Antibody recognition of an eL8/eL30/eS12/Gadd45 domain protein from Eubacteriales

Target sequence: MKDKVFNYLGLAARGRLIVNGYNTCIFMAGKGKIKLIIMAEDLSENSAKKMIKLAKSRNIPYRVYGDKESLSHITGRTDSGIFGITDENITKVILEEIDHKKS

Starting antibody Fv: VH: QVQLVQSGAEVKKPGASVKVSCKASGYTFTGGAVHWVRQAPGQGLEWMGRISLSTGLTKYAPRLQDRVTMTRDTSTSTVYMELSSLRSEDTAVYYCARLQLSDKGIRFYWGQGTTVTVSS VL: DVVMTQSPLSLPVTLGQPASISCKSSQSLVDSDGDNYLNWFQQRPGQSPRRLIYEASYRGSGVPDRFSGSGSGTDFTLKISRVEAEDVGVYYCMQSLQAPYTFGQGTRLEIK

Folding the sequences together gives this model.
């Protein structure tokens, strides 16, 4: 509710600026369409390792934020722990909010 | 390099509360969650709940949800577990545990444990 | 709640011999991406638990290759190819697919 990152993720989902799932994110990253990867904190370690390797090789920023239940709820997706943001502007504000909370 | 250091042993009377801290050193901004697990003397492990370091959202085991509260202080990389209305069966070693995503991969850590004794 | 059932609960083993521990869950631990949310922990006497295996079959950091995990869905096995003295302790499986996360009862491994 008061989480600005969740609010931006919800807006991205409604604007069709987000994709989800391991295979879809790999495919879209291969096309250069992914600007940010968000991984749930309870995502399987195998999936996380593979996504981090991909993100590093393509210079895509990635963050761990929220859990599968919360992210699925706010984005309207089911049983998803990996999300790809396809928009530069929403990526910027999401990263600022995540990185601000760590300081 | 990352360590989880818990607060010291506690002796409590029934009906009191206890608050155990768990501090991460070498913490990075990759996020994650801290889980709390307890072990009564001579018994197995019981998951109590977890708190997200990124969101502060909590999930508690239903058996304990009326009595457990988990909080975080992101500025000090510390989480707290508070258990209220203590009973003798709450006597246990309480562990925090964390999955850490970092530039070097994924690491899993347990704290050293905090003994809580509830006795009359 | 997902019920985790281990067998045996007590496992005496001769040094250098193999050991095998079974863990069964009351429902599938596979997510939509095909990953199993099953972990194995070792707790040596007087110590905190240590993770041996994650996702049924992957060894944790620093875990000797004599430990291996297998299985999928509801049936899982931890194997120690040759038991060493430092392997004495209690072994737990745990599911992390859905809250509340739940552990098996534990298997106490002892040297005969």
């Amino acid at each position: 509710m008061k989480d600005k990152v969740f609010n931006y993720l919800g807006l991205a989902a409604r604007g069709r600026l987000i994709v989800n799932g391991y295979n879809t994110c790999i495919f879209m990253a291969g096309k250069g369409k992914i600007k940010l990867i968000i991984m749930a904190e309870d995502l399987s370690e195998n999936s996380a390792k593979k996504m981090i390797k991909l993100a590093k090789s393509r210079n895509i920023p990635y963050r761990v934020y929220g859990d599968k239940e919360s992210l699925s709820h706010i984005t309207g997706r089911t049983d998803s722990g990996i999300f790809g943001i396809t928009d530069e502007n929403i990526t910027k504000v999401i990263l600022e909010e995540i990185d601000h909370k760590k300081s | 390099q990352v360590q989880l250091v818990q607060s010291g042993a506690e002796v409590k009377k029934p009906g009191a509360s206890v608050k155990v801290s768990c501090k991460a050193s070498g913490y990075t901004f990759t996020g994650g969650a801290v889980h709390w697990v307890r072990q009564a003397p001579g018994q197995g492990l019981e998951w109590m709940g977890r708190i997200s370091l990124s969101t502060g959202l909590t999930k508690y085991a239903p058996r304990l949800q009326d009595r457990v509260t988990m909080t975080r202080d992101t500025s000090t990389s510390t989480v707290y577990m508070e258990l209220s209305s203590l009973r003798s069966e709450d006597t246990a070693v309480y562990y925090c545990a964390r999955l850490q995503l970092s530039d070097k991969g994924i690491r899993f850590y347990w704290g050293q444990g905090t003994t809580v004794t509830v006795s009359s | 709640d997902v019920v985790m059932t281990q067998s045996p609960l007590s496992l005496p083993v001769t040094l250098g011999q193999p050991a095998s521990i079974s863990c069964k869950s009351s429902q599938s631990l596979v997510d939509s991406d095909g990953d199993n949310y099953l972990n194995w922990f070792q707790q040596r006497p007087g110590q905190s638990p240590r993770r041996l295996i994650y996702e049924a079959s992957y060894r944790g950091s620093g875990v000797p290759d004599r430990f291996s995990g297998s299985g999928s869905g509801t049936d899982f096995t931890l194997k120690i190819s040759r038991v060493e003295a430092e392997d004495v302790g209690v072994y737990y499986c745990m599911q992390s697919l859905q809250a509340p996360y739940t552990f098996g009862q534990g298997t106490r491994l002892e040297i005969k």

The target is a ribosomal protein eL8/eL30/eS12/Gadd45 domain-containing protein from Eubacteriales. Every structure and outcome described here is computed, and none rests on a measurement. Antibody residues are marked heavy or light, and all others belong to the target. Numbering runs sequentially along each chain, without an antibody numbering scheme.

The site centres on target E41 to K56, a loop running into a helix, and on the strand, loop and helix from Y62 to S70. In the starting model, the heavy chain meets the nonpolar surfaces of target F6, I52, V64 and Y65, hydrogen-bonds to E41, and forms salt bridges with D67 and E69. The light chain gathers around target S44, E45 and N46 and reaches K49, K68 and D79. Each trial makes one mutation in the incumbent, the best design so far, and is judged against it.

1. Light D35N makes predicted binding stronger. In CDR-L1, the aspartate rests against target S44 and hydrogen-bonds to S44 and S47. The asparagine does the same, so the contacts alone do not explain the gain. One inference is that a neutral amide keeps these bonds while shedding a charge poorly suited to an acidic neighbourhood, which includes target D42 and E45. The variant becomes the incumbent.

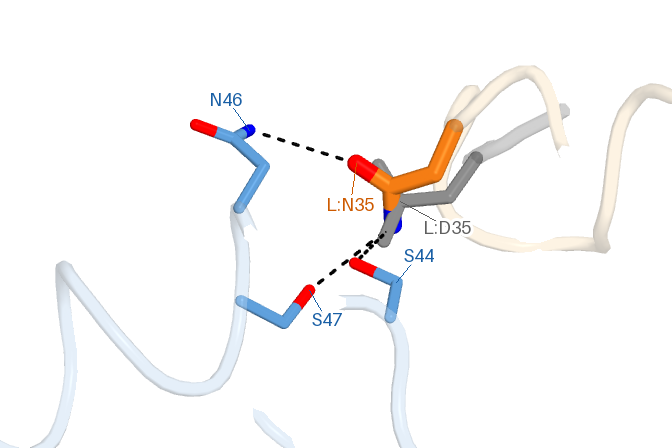
Light D35N beside target S44, N46 and S47, with the old side chain in gray, the new one in orange and the target residues in blue. The close-ups each come from a single predicted structure, whose polar contacts are dashed; the text goes by what most predictions agree on, which may be fewer bonds.

2. The light Y58Q variant shows poorer predicted binding. The CDR-L2 tyrosine lies against target N46, near the start of the helix, whereas glutamine finds no lasting contact. A broad, rigid ring probably covers the asparagine in a way that a flexible polar chain cannot. Light Y58 stays.

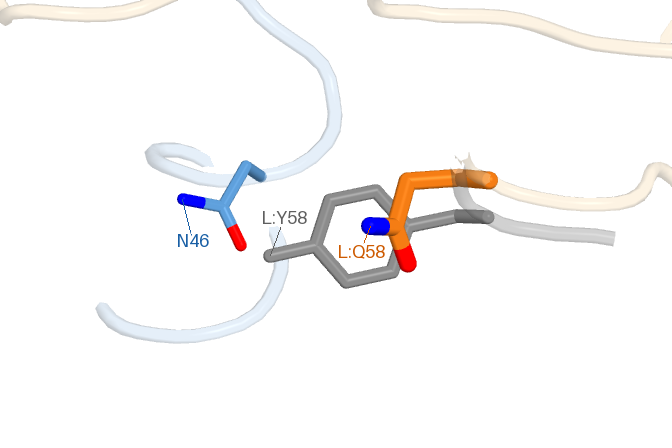
Light Y58Q with target N46.

3. Heavy G32R is flagged for a possible loss of affinity in the model. This CDR-H1 glycine only grazes target E41 and V64; arginine presses on both and hydrogen-bonds to the E41 backbone. Meanwhile, heavy L101 loses its contact with target V64, and heavy D103 trades a backbone hydrogen bond to target K56 for a salt bridge. The added bulk seems to win its contacts at the expense of the CDR-H3 fit. The glycine is retained.

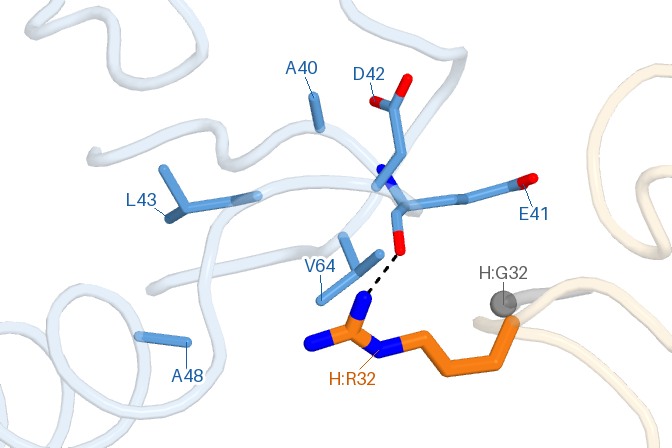
Heavy G32R among target residues including E41, D42, A48 and V64.

4. For heavy D103F, the predicted direction of binding is downward. This CDR-H3 residue hydrogen-bonds to target K56 through its backbone, and phenylalanine keeps that bond while also leaning on the lysine. Elsewhere, the like charges of light E55 and target E45 come close again, as in the starting model. That repulsion, or the removal of a negative charge near K56, may outweigh the added packing. The incumbent stands.

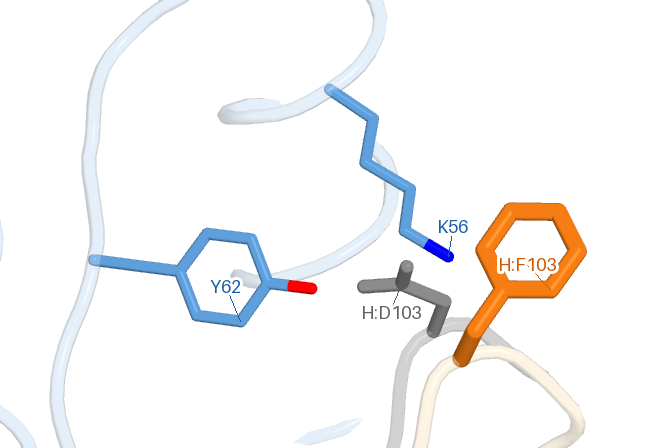
Heavy D103F with target K56 and Y62.

5. On this prediction, heavy K59A would make binding weaker. The CDR-H2 lysine forms a salt bridge with target E69, and alanine, short and uncharged, keeps no regular contact with the target. Loss of the ion pair is the simplest explanation, and the lysine is kept.

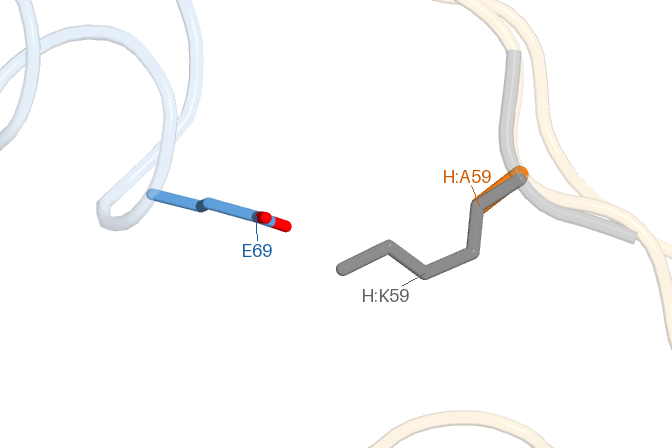
Heavy K59A with target E69.

6. In silico, heavy L57F should leave affinity about the same. Leucine in CDR-H2 sits against target F6, while phenylalanine reaches M1 and S70 as well. The wider contact brings no clear return, which suggests that leucine already supplies what this nonpolar patch rewards. The mutation is not carried forward.

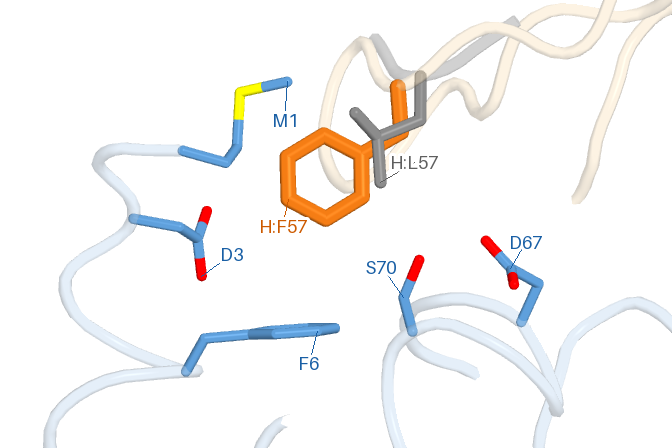
Heavy L57F among target M1, D3, F6, D67 and S70.

7. Heavy L101Y makes modelled binding stronger. The CDR-H3 leucine rests on target V64. Tyrosine preserves that contact and adds a hydrogen bond to the backbone of target E41. It plausibly suits a spot where nonpolar surface adjoins an accessible peptide group, offering a ring to the one and a hydroxyl to the other. Heavy Y101 joins light N35 in the incumbent.

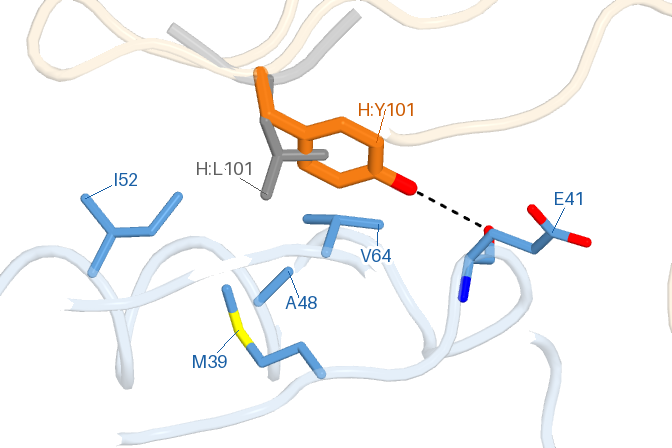
Heavy L101Y among target M39, E41, A48, I52 and V64.

8. The heavy T28Y variant shows essentially unchanged binding in the model. Threonine at this CDR-H1 position has no persistent partner, while the longer tyrosine hydrogen-bonds to target K102. Light D31 also comes near the like-charged target D79. The two changes may offset each other, or a bond to a flexible lysine near the chain end may simply be worth little. Heavy T28 remains.

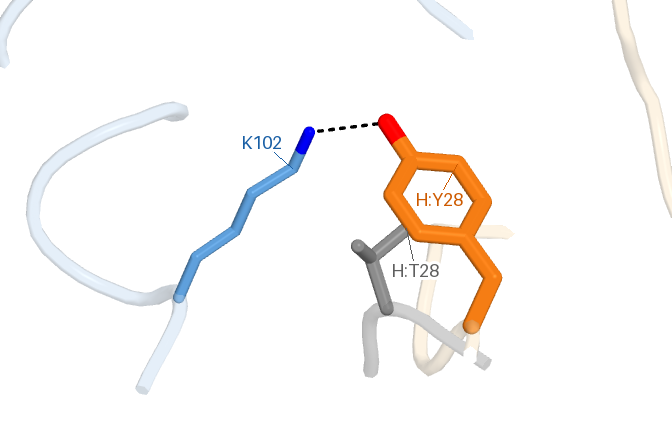
Heavy T28Y with target K102.

9. Heavy L57I is flagged as possibly neutral for predicted affinity. In the current incumbent the leucine touches target M1 and F6, and isoleucine keeps only F6. Leucine, phenylalanine and isoleucine all meet F6 and fare alike, so the exact shape of the hydrophobic side chain appears to matter little. The leucine stays.

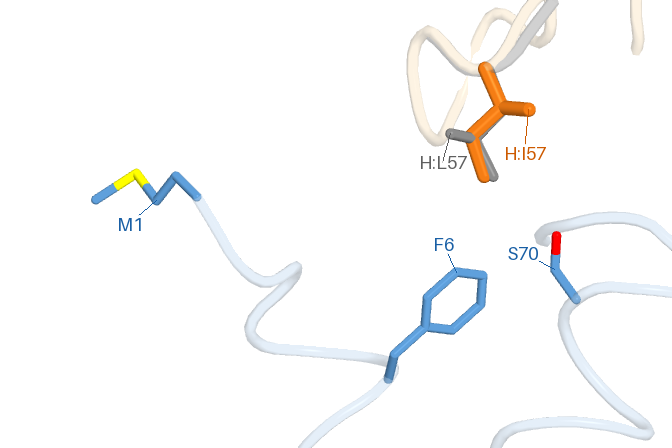
Heavy L57I with target M1, F6 and S70.

10. For heavy L53I, predicted binding moves in no clear direction. The CDR-H2 leucine only brushes target E41, and isoleucine has no settled contact. Heavy T74 gains a hydrogen bond to the backbone of target K101, while heavy S54 loses its bond to the backbone of target G66. This looks like an even exchange around a marginal position, and the incumbent is unchanged.

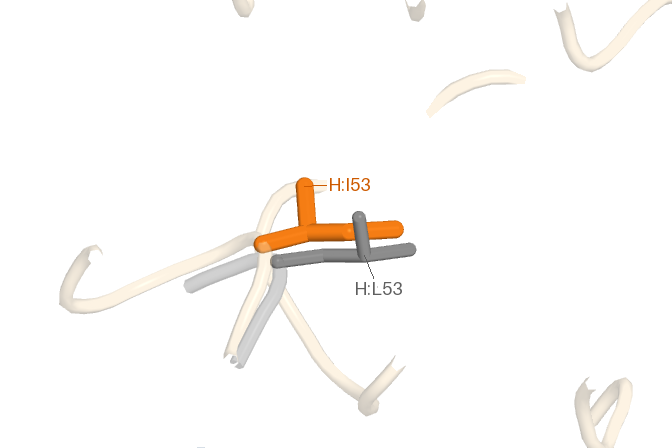
Heavy L53I, with no target residue near enough to be drawn.

11. On this prediction, light N35Y would make binding stronger. In the incumbent, the asparagine touches and hydrogen-bonds to target S44. Tyrosine gives up that bond but lies across S44 and N46 and reaches target K50 with a new one. Light E55 also gains a hydrogen bond to target N46. The ring appears to keep the advantage of a neutral residue while covering more of the start of the helix. Light Y35 is carried forward with heavy Y101.

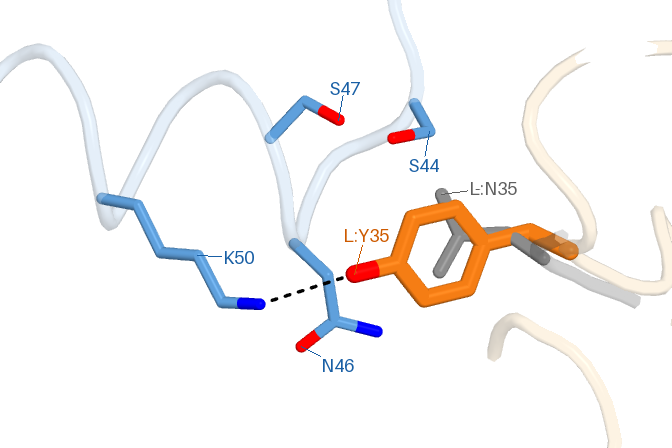
Light N35Y with target S44, N46, S47 and K50.

12. In silico, the reversion heavy Y101L should lower affinity. Leucine still meets target V64 but cannot supply the hydrogen bond to the E41 backbone. Its CDR-H3 neighbours also lose ground: heavy D103 drops its backbone bond to target Y62, and heavy I106 leaves target I52. New hydrogen bonds from light D33 and light Y37 to target S44 evidently do not compensate. Tyrosine is thus preferred here with either asparagine or tyrosine at light 35, and it stays.

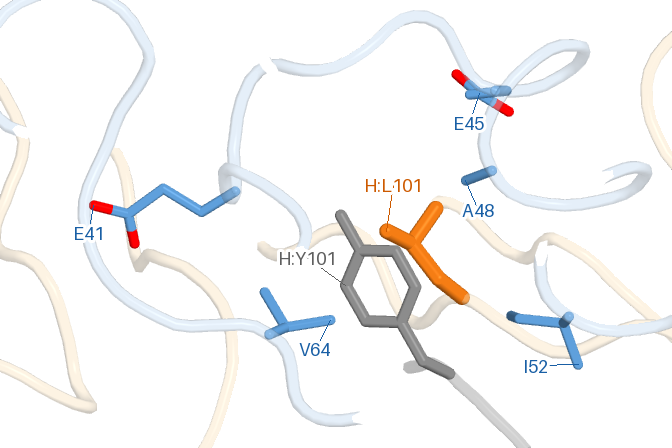
Heavy Y101L among target E41, E45, A48, I52 and V64.

13. Heavy G32K makes predicted binding much weaker. Lysine presses against target V64, which glycine only skims, and heavy Y101 picks up contact with target A48. However, heavy I106 loses A48, and the hydrogen bonds from heavy S54 to target G66 and from heavy D103 to target Y62 disappear. As with arginine, a long basic side chain seems to unsettle the surrounding loops, despite the nearby acidic target E41. These trials cannot separate the effect of size from that of charge. The glycine is kept.

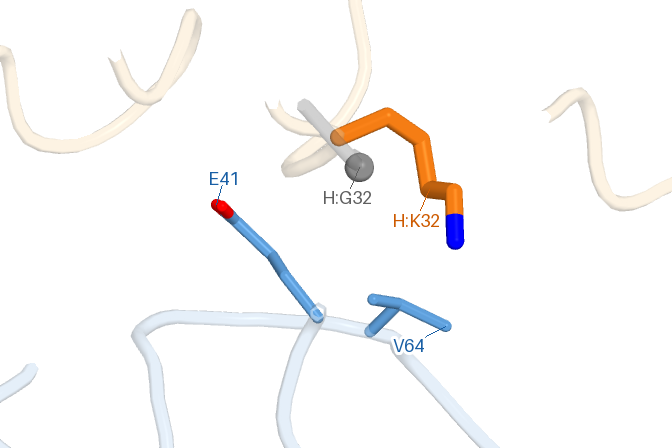
Heavy G32K with target E41 and V64.

14. The light Y54D variant shows far poorer predicted binding. This framework tyrosine lies against target E45 and hydrogen-bonds to K49, whereas aspartate scarcely reaches the lysine. Hydrogen bonds from light E55 to target N46 and from heavy D103 to target Y62 are lost too. The mutation probably costs twice, by removing the ring and by adding negative charge near target E45 and light E55. Light Y54 is retained.

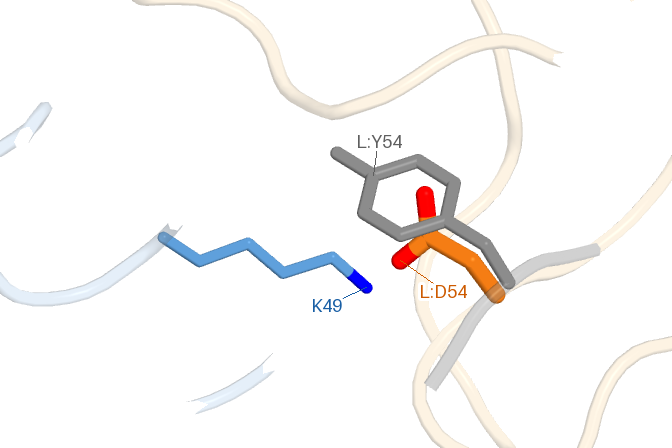
Light Y54D with target K49, the old binder being laid onto the new pose.

15. Heavy R50S is flagged as possibly making no difference to computed affinity. The CDR-H2 arginine forms a salt bridge with target D67, and serine has no stable contact. Heavy K59, however, switches from target E69 to D67. The lysine may be covering for the missing arginine, which would explain why losing an ion pair costs so little here. The incumbent keeps heavy R50.

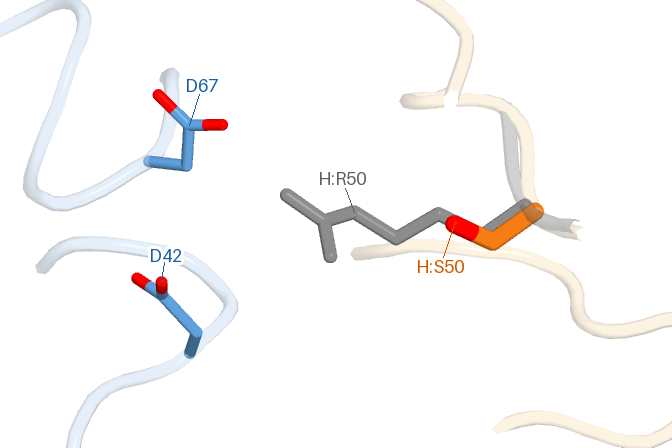
Heavy R50S with target D42 and D67.

The best design is the incumbent established in trial 11. It differs from the start by light D35Y, reached by way of asparagine, and heavy L101Y. It is predicted to bind far better than the starting antibody, and its interface is modelled with confidence.

Final antibody Fv: VH: QVQLVQSGAEVKKPGASVKVSCKASGYTFTGGAVHWVRQAPGQGLEWMGRISLSTGLTKYAPRLQDRVTMTRDTSTSTVYMELSSLRSEDTAVYYCARLQYSDKGIRFYWGQGTTVTVSS VL: DVVMTQSPLSLPVTLGQPASISCKSSQSLVDSDGYNYLNWFQQRPGQSPRRLIYEASYRGSGVPDRFSGSGSGTDFTLKISRVEAEDVGVYYCMQSLQAPYTFGQGTRLEIK

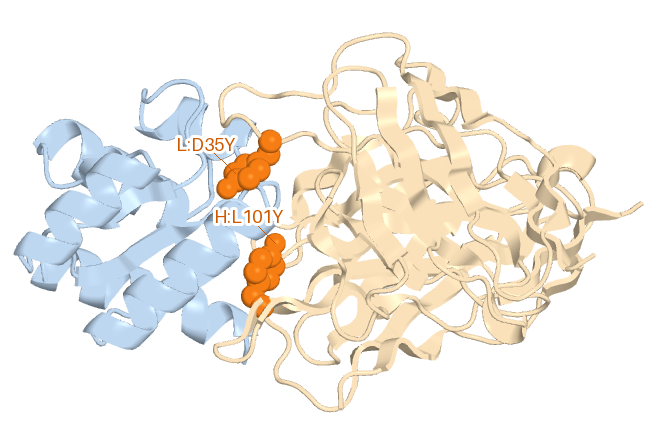
The final complex, with the target in pale blue, the antibody in pale orange, and the changed side chains, light Y35 and heavy Y101, as orange spheres.

For this target, the predictions favor tyrosines that lie against the surface, especially where the hydroxyl also finds a partner. Light Y35 covers target S44 and N46 and bonds to K50, light Y54 covers E45 and bonds to K49, and heavy Y101 links V64 to the E41 backbone. Light Y58 adds a ring against target N46. Among charged residues, the predictions favor lysine at heavy 59, facing the acidic D67 and E69 patch, and aspartate over phenylalanine at heavy 103, beside target K56. Heavy 50 tolerates serine with heavy K59 present, heavy 53 accepts isoleucine, and heavy 57 accepts each hydrophobic residue tried against target F6.

The predictions disfavor aspartate at light 35 or light 54, glutamine in place of the ring at light 58, and long basic side chains at heavy 32, where glycine fares best of those tried. Extra contacts toward the target's termini, at M1 or K102, bring no clear benefit. The modelled gains lie along target E41 to K50, with neutral side chains that fit this surface without displacing the neighbouring loops.